Antibody recognition of UPF0122 protein Taci_1419

The target was UPF0122 protein Taci_1419 from Synergistales: MEDLLDERLRLCELYDLYGGLLTEKQRRAFELVVLEDCSLSEAAVELGVSRQGAHDLVQRSREHLVEAERALGVLEDRERLRGELKRLLDRYGSRLPGDFVEELSKLIGGEEGRDV

The starting Fv, with its heavy (HC) and light (LC) chains each numbered sequentially: VH: QVQLVQSGAEVKKPGASVKVSCKASGYTFRINRLHWVRQAPGQGLEWMGTIKLNDGSANYAQKFQGRVSMTRDTSTSTVYMELSSLRYEDTAVYYCARLTLIKIYVSGSGRAGIDFYWGQGTLVTVSS VL: QSVLTQPASVSGSPGQSITISCTGTSSDIDDLLLLSWYQQHPGKAPKLMIYEELSHTSGVSSRFSGSKSGNTASLTISGLQAEDEADYYCFSLSYNAGAVFGGGTKLTVL

Predicted starting complex, target first:
Amino acid sequence: MEDLLDERLRLCELYDLYGGLLTEKQRRAFELVVLEDCSLSEAAVELGVSRQGAHDLVQRSREHLVEAERALGVLEDRERLRGELKRLLDRYGSRLPGDFVEELSKLIGGEEGRDV
Amino acid sequence: QVQLVQSGAEVKKPGASVKVSCKASGYTFRINRLHWVRQAPGQGLEWMGTIKLNDGSANYAQKFQGRVSMTRDTSTSTVYMELSSLRYEDTAVYYCARLTLIKIYVSGSGRAGIDFYWGQGTLVTVSS
Amino acid sequence: QSVLTQPASVSGSPGQSITISCTGTSSDIDDLLLLSWYQQHPGKAPKLMIYEELSHTSGVSSRFSGSKSGNTASLTISGLQAEDEADYYCFSLSYNAGAVFGGGTKLTVL
């Protein structure tokens, strides 16, 4: 159960990074089925395709997102950078201003997210 | 600015092997993946494979399976591409490259693209 | 066998507009990720042509524009100039965990 949740969360992160590489139909299919949790039949109606067509669009979207990360590694780089920053904070944080440490820790944790 | 510096040109005989290096240098981020692409004289670009610098795992184009090996040295940010059982048609310029994701704006659409940062290329000549 | 098909050559006179196409196979309908176009002059490494960028990162002449429709991408060069004579490649990510270049198009300026 935890592995399935982790996989879905990772696919959503990949979509945030690489969704712009997908075709318009692929993006819409992914959004309907994976993000909005529509059934394939519901997605098919919205997309103007058969149920099998909706399934194929989602499957190809997943494959493309995974292939993009395999080729570029953007998510892996972000995770690694975040880890290195946490290590530096653990090592040197007591020598830094407390408000700076707090603000940087929020940025590393991603809690503040992107407002822009 | 990140630079990819490759080893120098090589001349090899058919049946031999060649090992080309590619070192990432510059002020910015460590390279975590490098790709290899070659171009024979008068021909197009041909992707050969990729290697992750962190764990050394590689993915090869099917055409080169069994003849290509990619390795890395994380301490020097260097990767290596070795091509064995060389043939005359392996004469080419061999490039290492880094891929980056860029944003492309088309009217009414927020799309993305991929850019290549190329090494200078390494000419490998297979000759008797 | 190339997944991406380009014409082998195109030609035009100075000042004309030309279009280079890049088409995926029919077995990959709606799967084509035509992400970028590259220009390569003889003896040089390929350079990215940003085919629809209008903001702060304008490293490419406004004469170059790109479009996509279905499984076909197109690069259009208007106001053709002698220095546009080069090889042009489309590039896409492959379903089998790799990358694919089109076969290349040689542009000749007459």
């Amino acid at each position: 159960m935890e592995d399935l949740l982790d996989e879905r969360l990772r696919l959503c992160e990949l979509y945030d990074l690489y969704g712009g590489l997908l075709t318009e139909k692929q993006r819409r299919a992914f959004e309907l089925v994976v993000l909005e949790d529509c059934s394939l039949s519901e997605a098919a109606v919205e997309l103007g395709v058969s149920r099998q067509g909706a399934h194929d669009l989602v499957q190809r979207s997943r494959e493309h997102l995974v292939e993009a990360e395999r080729a570029l590694g953007v998510l892996e780089d972000r995770e690694r950078l975040r880890g290195e920053l946490k290590r530096l904070l653990d090592r040197y944080g007591s020598r830094l201003p407390g408000d700076f440490v707090e603000e940087l820790s929020k940025l590393i944790g991603g809690e503040e997210g992107r407002d822009v | 600015q990140v630079q990819l510096v490759q080893s120098g040109a090589e001349v090899k005989k058919p049946g031999a092997s060649v090992k080309v290096s590619c070192k990432a240098s510059g002020y910015t981020f460590r390279i975590n993946r490098l790709h290899w692409v070659r171009q024979a004289p008068g021909q197009g670009l041909e992707w050969m494979g990729t290697i992750k610098l962190n764990d050394g795992s590689a993915n090869y184009a099917q055409k080169f399976q069994g003849r290509v090996s990619m390795t890395r040295d994380t301490s020097t940010s260097t990767v290596y591409m070795e091509l064995s059982s060389l043939r005359y048609e392996d004469t080419a310029v061999y490039y290492c490259a880094r891929l980056t994701l860029i944003k492309i704006y088309v009217s009414g659409s927020g799309r993305a693209g991929i850019d290549f940062y190329w090494g200078q290329g390494t000419l490998v000549t297979v000759s008797s | 066998q190339s997944v991406l098909t380009q014409p082998a050559s195109v030609s035009g006179s100075p000042g004309q507009s030309i279009t280079i196409s890049c088409t995926g196979t029919s077995s990959d309908i709606d799967d084509l990720l035509l992400l970028s176009w590259y220009q390569q002059h003889p003896g040089k490494a390929p350079k990215l042509m940003i085919y629809e960028e209008l903001s702060h990162t304008s490293g490419v002449s406004s004469r170059f524009s790109g479009s996509k429709s279905g499984n076909t991408a197109s690069l259009t060069i208007s106001g053709l100039q002698a220095e546009d004579e080069a090889d042009y490649y489309c590039f896409s990510l492959s379903y089998n965990a790799g990358a694919v270049f089109g076969g290349g198009t040689k542009l000749t300026v007459l």

All structures and binding outcomes here were computed, with no affinity measurements behind them.

Step 1. The starting design, the first template, received three substitutions: F to I at HC position 29, G to I at HC 113 and S to Q at LC 94. These residues had respectively packed on target L81, grazed L21 and grazed E67. For this binder, predicted association was favored over the template, which it replaced. HC I29 only brushed target R80, and the other two contacts stayed marginal. Elsewhere, HC K103 gained a hydrogen bond to the target D16 backbone, while LC D31 lost its salt bridge to target R60. No single substitution could be credited.

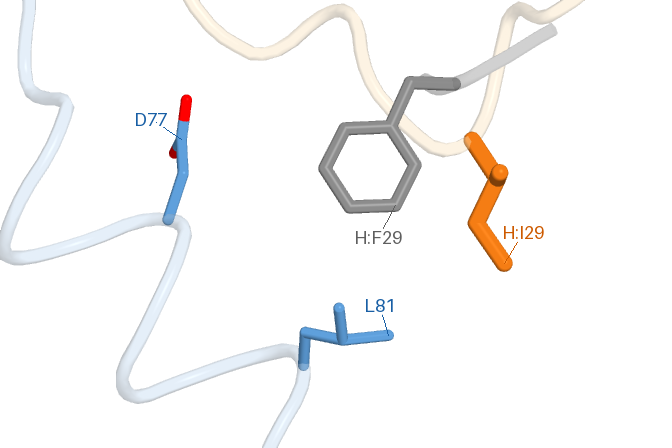
F to I at HC 29 near target D77 and L81, with the old side chain gray, the new orange and target residues blue. Each close-up shows one of several predicted models, with close polar atoms joined by dashes; the text counts only contacts that most of the models share.

Step 2. The substitutions were R to H at HC 111, which had lain near the like-charged target R27, and Y to W at LC 95, which had packed on target E63 and V66. Predicted binding after these changes was greatly reduced, and the template stood. No reliable pose emerged, so contacts could not explain the loss.

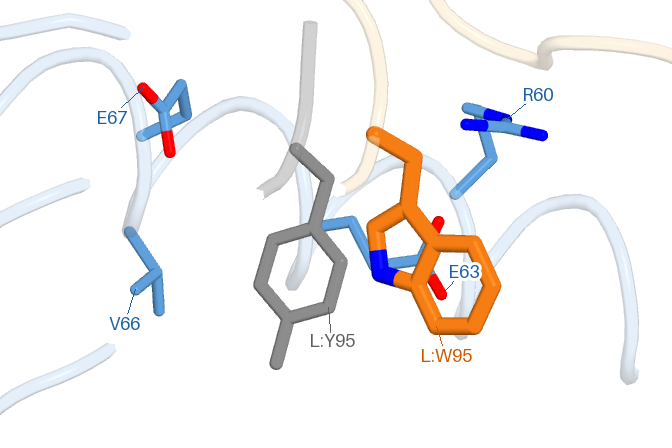
Y to W at LC 95, laid onto the earlier pose, with target R60, E63, V66 and E67.

Step 3. G to R at HC 110, which had skimmed target G20 and R27, accompanied A to L at LC 97, which had no stable contact. Introducing both gave tighter predicted binding and a new template. HC R110 hydrogen-bonded to the target Y15 backbone, while LC L97 remained uninvolved. LC I29 also gained a backbone hydrogen bond to target K25 and packing on G53. Arginine's reach may have helped, although it was not tested alone.

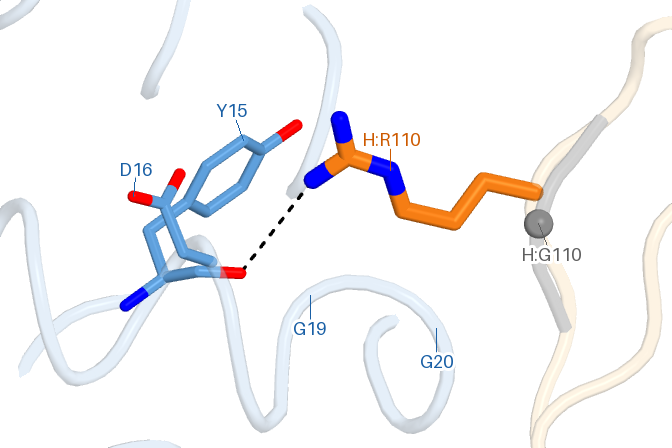
G to R at HC 110, with target Y15, D16, G19 and G20.

Step 4. L to E at HC 99, previously just touching target A71 and L72, was paired with L to S at LC 35, previously packed on target L21. In this variant, the predicted interaction was severely weakened, and the template was kept. The complex could not be modelled with confidence. A charge beside nonpolar residues, a side chain too short to cover target L21, or both may have been responsible.

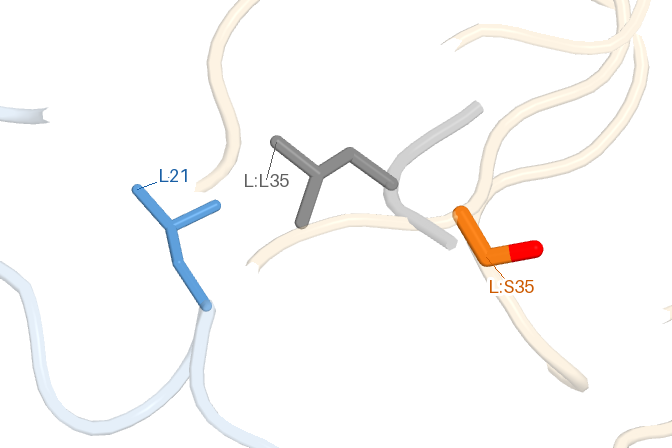
L to S at LC 35, laid onto the earlier pose, with target L21.

Step 5. The substitutions were K to R at HC 103, R to L at HC 110 and L to F at LC 32. The lysine had hydrogen-bonded to the target D16 backbone and packed on L17, the arginine had bonded to the Y15 backbone, and the leucine had grazed T23. Predicted association was disfavored relative to the template, which remained. HC R103 kept the bond but lost the packing, HC L110 traded its bond for packing on target G20, and LC F32 stayed peripheral. LC I29 and D30 lost hydrogen bonds to target K25 and Q26, suggesting a cost spread over both chains.

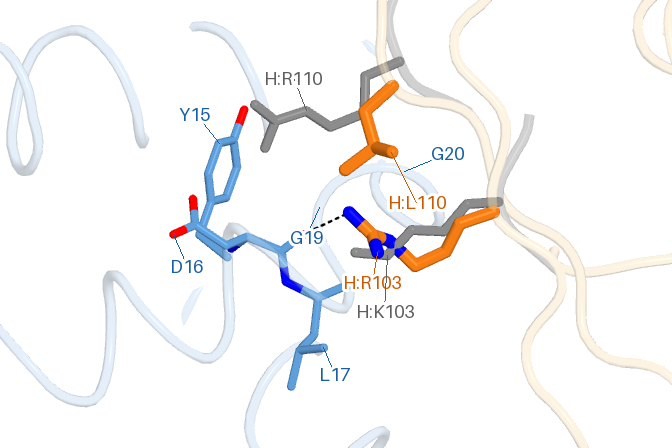
R to L at HC 110 and K to R at HC 103, with target Y15, D16, L17 and G20.

Step 6. The sole substitution was R to H at HC 33. The arginine had formed salt bridges with target E76 and D77, hydrogen-bonded to the R70 backbone and packed on L72 and G73. Predicted binding afterward was reduced, so the template stood. HC H33 retained only the packing on target L72. Shorter and mostly neutral, histidine probably could not span this site or complement its acidic residues.

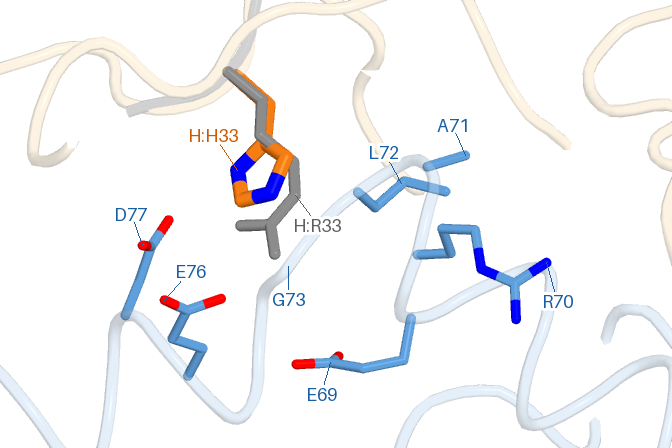
R to H at HC 33, with target R70, L72, G73, E76 and D77.

Step 7. The HC received T to I at position 100, A to Y at 112 and I to L at 113. HC T100 and I113 had grazed target L72 and L21 respectively. HC A112 had packed on target G20 and L21, with a backbone-to-backbone hydrogen bond to G20. Introducing these gave far looser predicted binding, and none was kept. No dependable pose was found. Tyrosine may have been too bulky for so close a backbone approach, but its effect was not isolated.

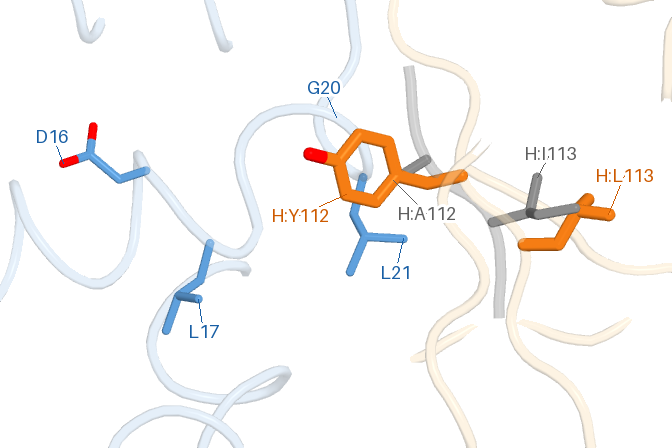
A to Y at HC 112 and I to L at HC 113, with target D16, L17, G20 and L21.

Step 8. G to F was made at LC 98, whose backbone had hydrogen-bonded to target E67. In this variant, the predicted interaction was greatly weakened, and the template was retained. The ring packed on target R70 and A71, but the backbone bond disappeared, as did the bonds from LC I29 and D30 to target K25 and Q26. Glycine's small size or conformational freedom probably allowed a fit that the added packing could not replace.

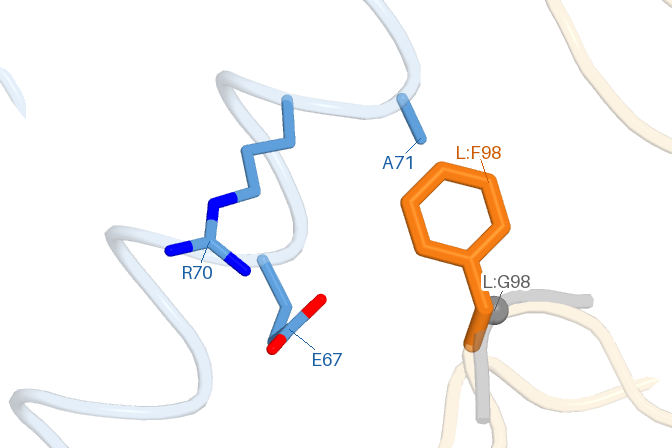
G to F at LC 98, with target E67, R70 and A71.

Step 9. L to H was made at LC 35, where leucine had packed on target L21. For this binder, predicted association was favored over the template, and it became the new one. Histidine kept the packing and added a hydrogen bond to the target L21 backbone. LC D30 gained a salt bridge to target R60 and LC D31 packed on K25, although LC I29 lost its bond to K25. The ring apparently served both the nonpolar side chain and the polar backbone of one target residue.

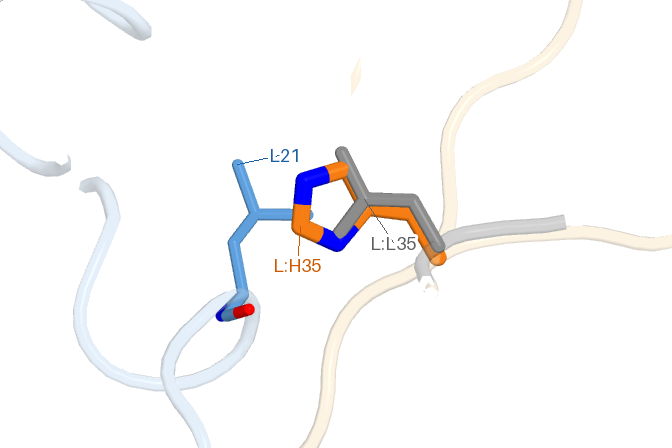
L to H at LC 35, with target L21.

Step 10. K to Q at HC 103 and A to N at HC 112 accompanied N to D at LC 96. The first had contacted target D16 and L17, the second G20 and L21, and the third, faintly, E67 and R70. Predicted binding afterward was essentially unchanged, and the template stayed. HC Q103 bonded to the target L17 backbone instead of D16. HC N112 kept alanine's contacts and added bonds to the target G20 and L21 backbones, while LC D96 remained marginal. The extra bonds may only have repaid the cost of shedding water from polar groups.

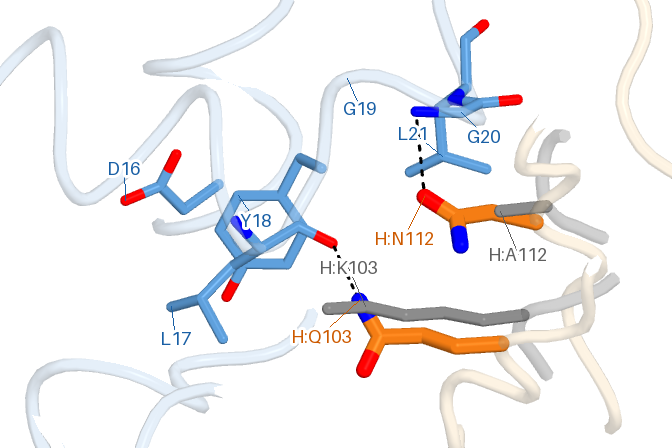
A to N at HC 112 and K to Q at HC 103, with target D16, L17, G20 and L21.

Step 11. K to L at HC 103, which had engaged target D16 and L17, was combined with D to Y at LC 31, which had packed on and formed a salt bridge with target K25. Introducing the pair gave much looser predicted binding, and the template stood. HC L103 merely brushed target L17, and LC Y31 packed on T23 instead of K25. Losing a hydrogen bond and a salt bridge plausibly contributed, in unknown proportions.

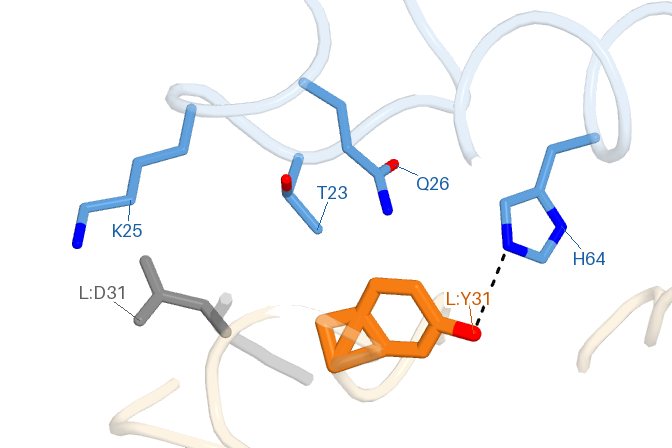
D to Y at LC 31, with target T23, K25, Q26 and H64.

Step 12. The substitutions were R to Y at HC 111, I to F at HC 114 and H to W at LC 35. The arginine had grazed target G20, while the other two had packed on L21, the histidine also bonding to its backbone. In this variant, the predicted interaction was sharply weakened, and the template was kept. No trustworthy pose resulted. Two enlarged side chains may have crowded the space around target L21.

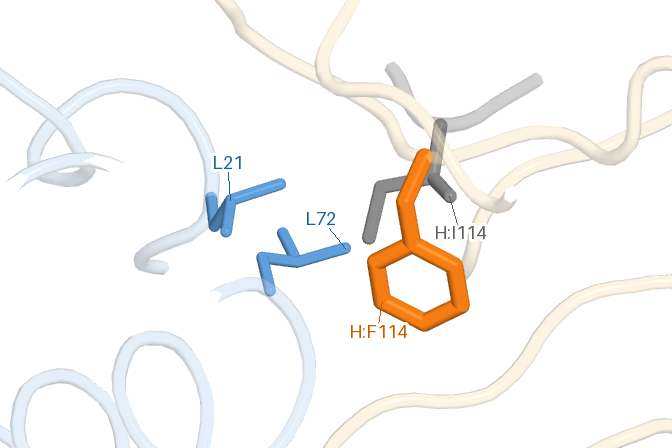
I to F at HC 114, with target L21 and L72.

Step 13. N to P at HC 32 accompanied L to M at HC 101. The asparagine had hydrogen-bonded to target D77 and packed on R80, and the leucine had packed on Y18, L21 and L72. Predicted association was on par with the template, which remained. HC P32 packed on target G73 and D77, and HC M101 kept Y18 and L21. HC R30 took over the salt bridge to target D77 from HC R33, so gains and losses may have balanced.

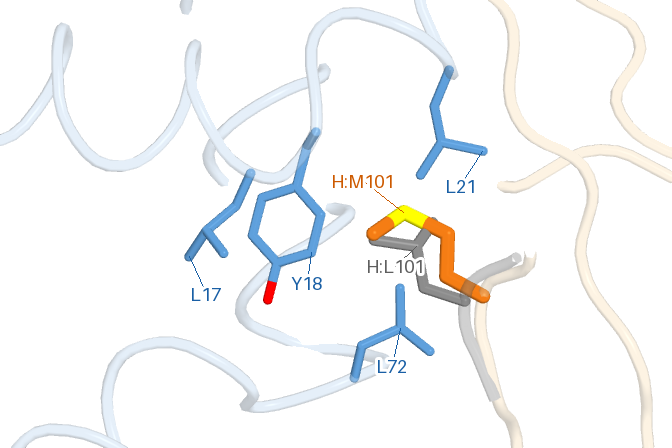
L to M at HC 101, with target L17, Y18, L21 and L72.

Step 14. R to F at HC 33, which had contacted target R70, L72, G73, E76 and D77, was paired with Y to L at LC 95, which had packed on target E63. Predicted binding afterward was greatly reduced, and the template stood. LC L95 kept its packing. HC F33 packed on target R70, L72 and G73 but formed no salt bridge or hydrogen bond. As in step 6, losing arginine's polar contacts was a likely cause, though here not isolated.

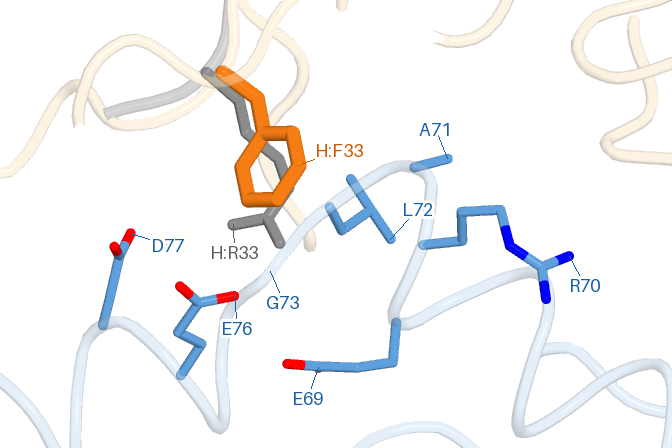
R to F at HC 33, with target R70, L72, G73, E76 and D77.

The best design carried the substitutions of steps 1, 3 and 9 and was predicted to bind far better than the start: VH: QVQLVQSGAEVKKPGASVKVSCKASGYTIRINRLHWVRQAPGQGLEWMGTIKLNDGSANYAQKFQGRVSMTRDTSTSTVYMELSSLRYEDTAVYYCARLTLIKIYVSGSRRAIIDFYWGQGTLVTVSS VL: QSVLTQPASVSGSPGQSITISCTGTSSDIDDLLLHSWYQQHPGKAPKLMIYEELSHTSGVSSRFSGSKSGNTASLTISGLQAEDEADYYCFSLQYNLGAVFGGGTKLTVL

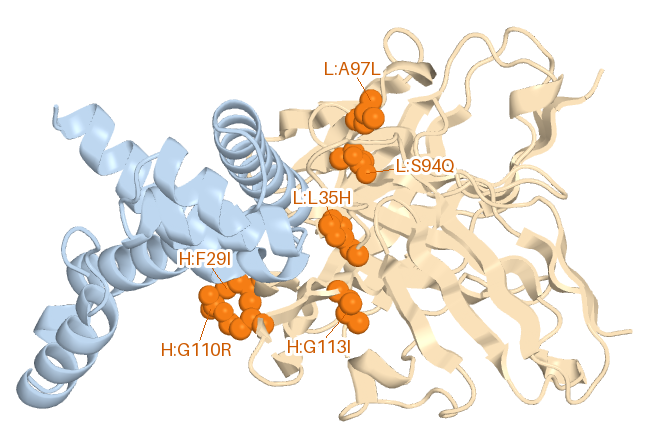
The final complex, with the target pale blue, the binder pale orange and side chains differing from the start as orange spheres.

The predictions favored nonpolar packing flanked by matched charges. Target Y18, L21 and L72 were covered by aliphatic side chains at HC 99, 101 and 114, with histidine at LC 35 adding a backbone hydrogen bond. On one flank, arginine at HC 33 paired with target E76 and D77, supported by HC K52. On the other, aspartates at LC 30 and 31 paired with target R60 and K25. Backbone hydrogen bonds to target D16 and G20 came from HC K103 and A112.

Single substitutions gave the clearest guidance, favoring arginine over histidine at HC 33, histidine over leucine at LC 35, and glycine over phenylalanine at LC 98. Combined substitutions argued less firmly against bulky rings around target G20 and L21, a charge at HC 99, and trading salt bridges for packing.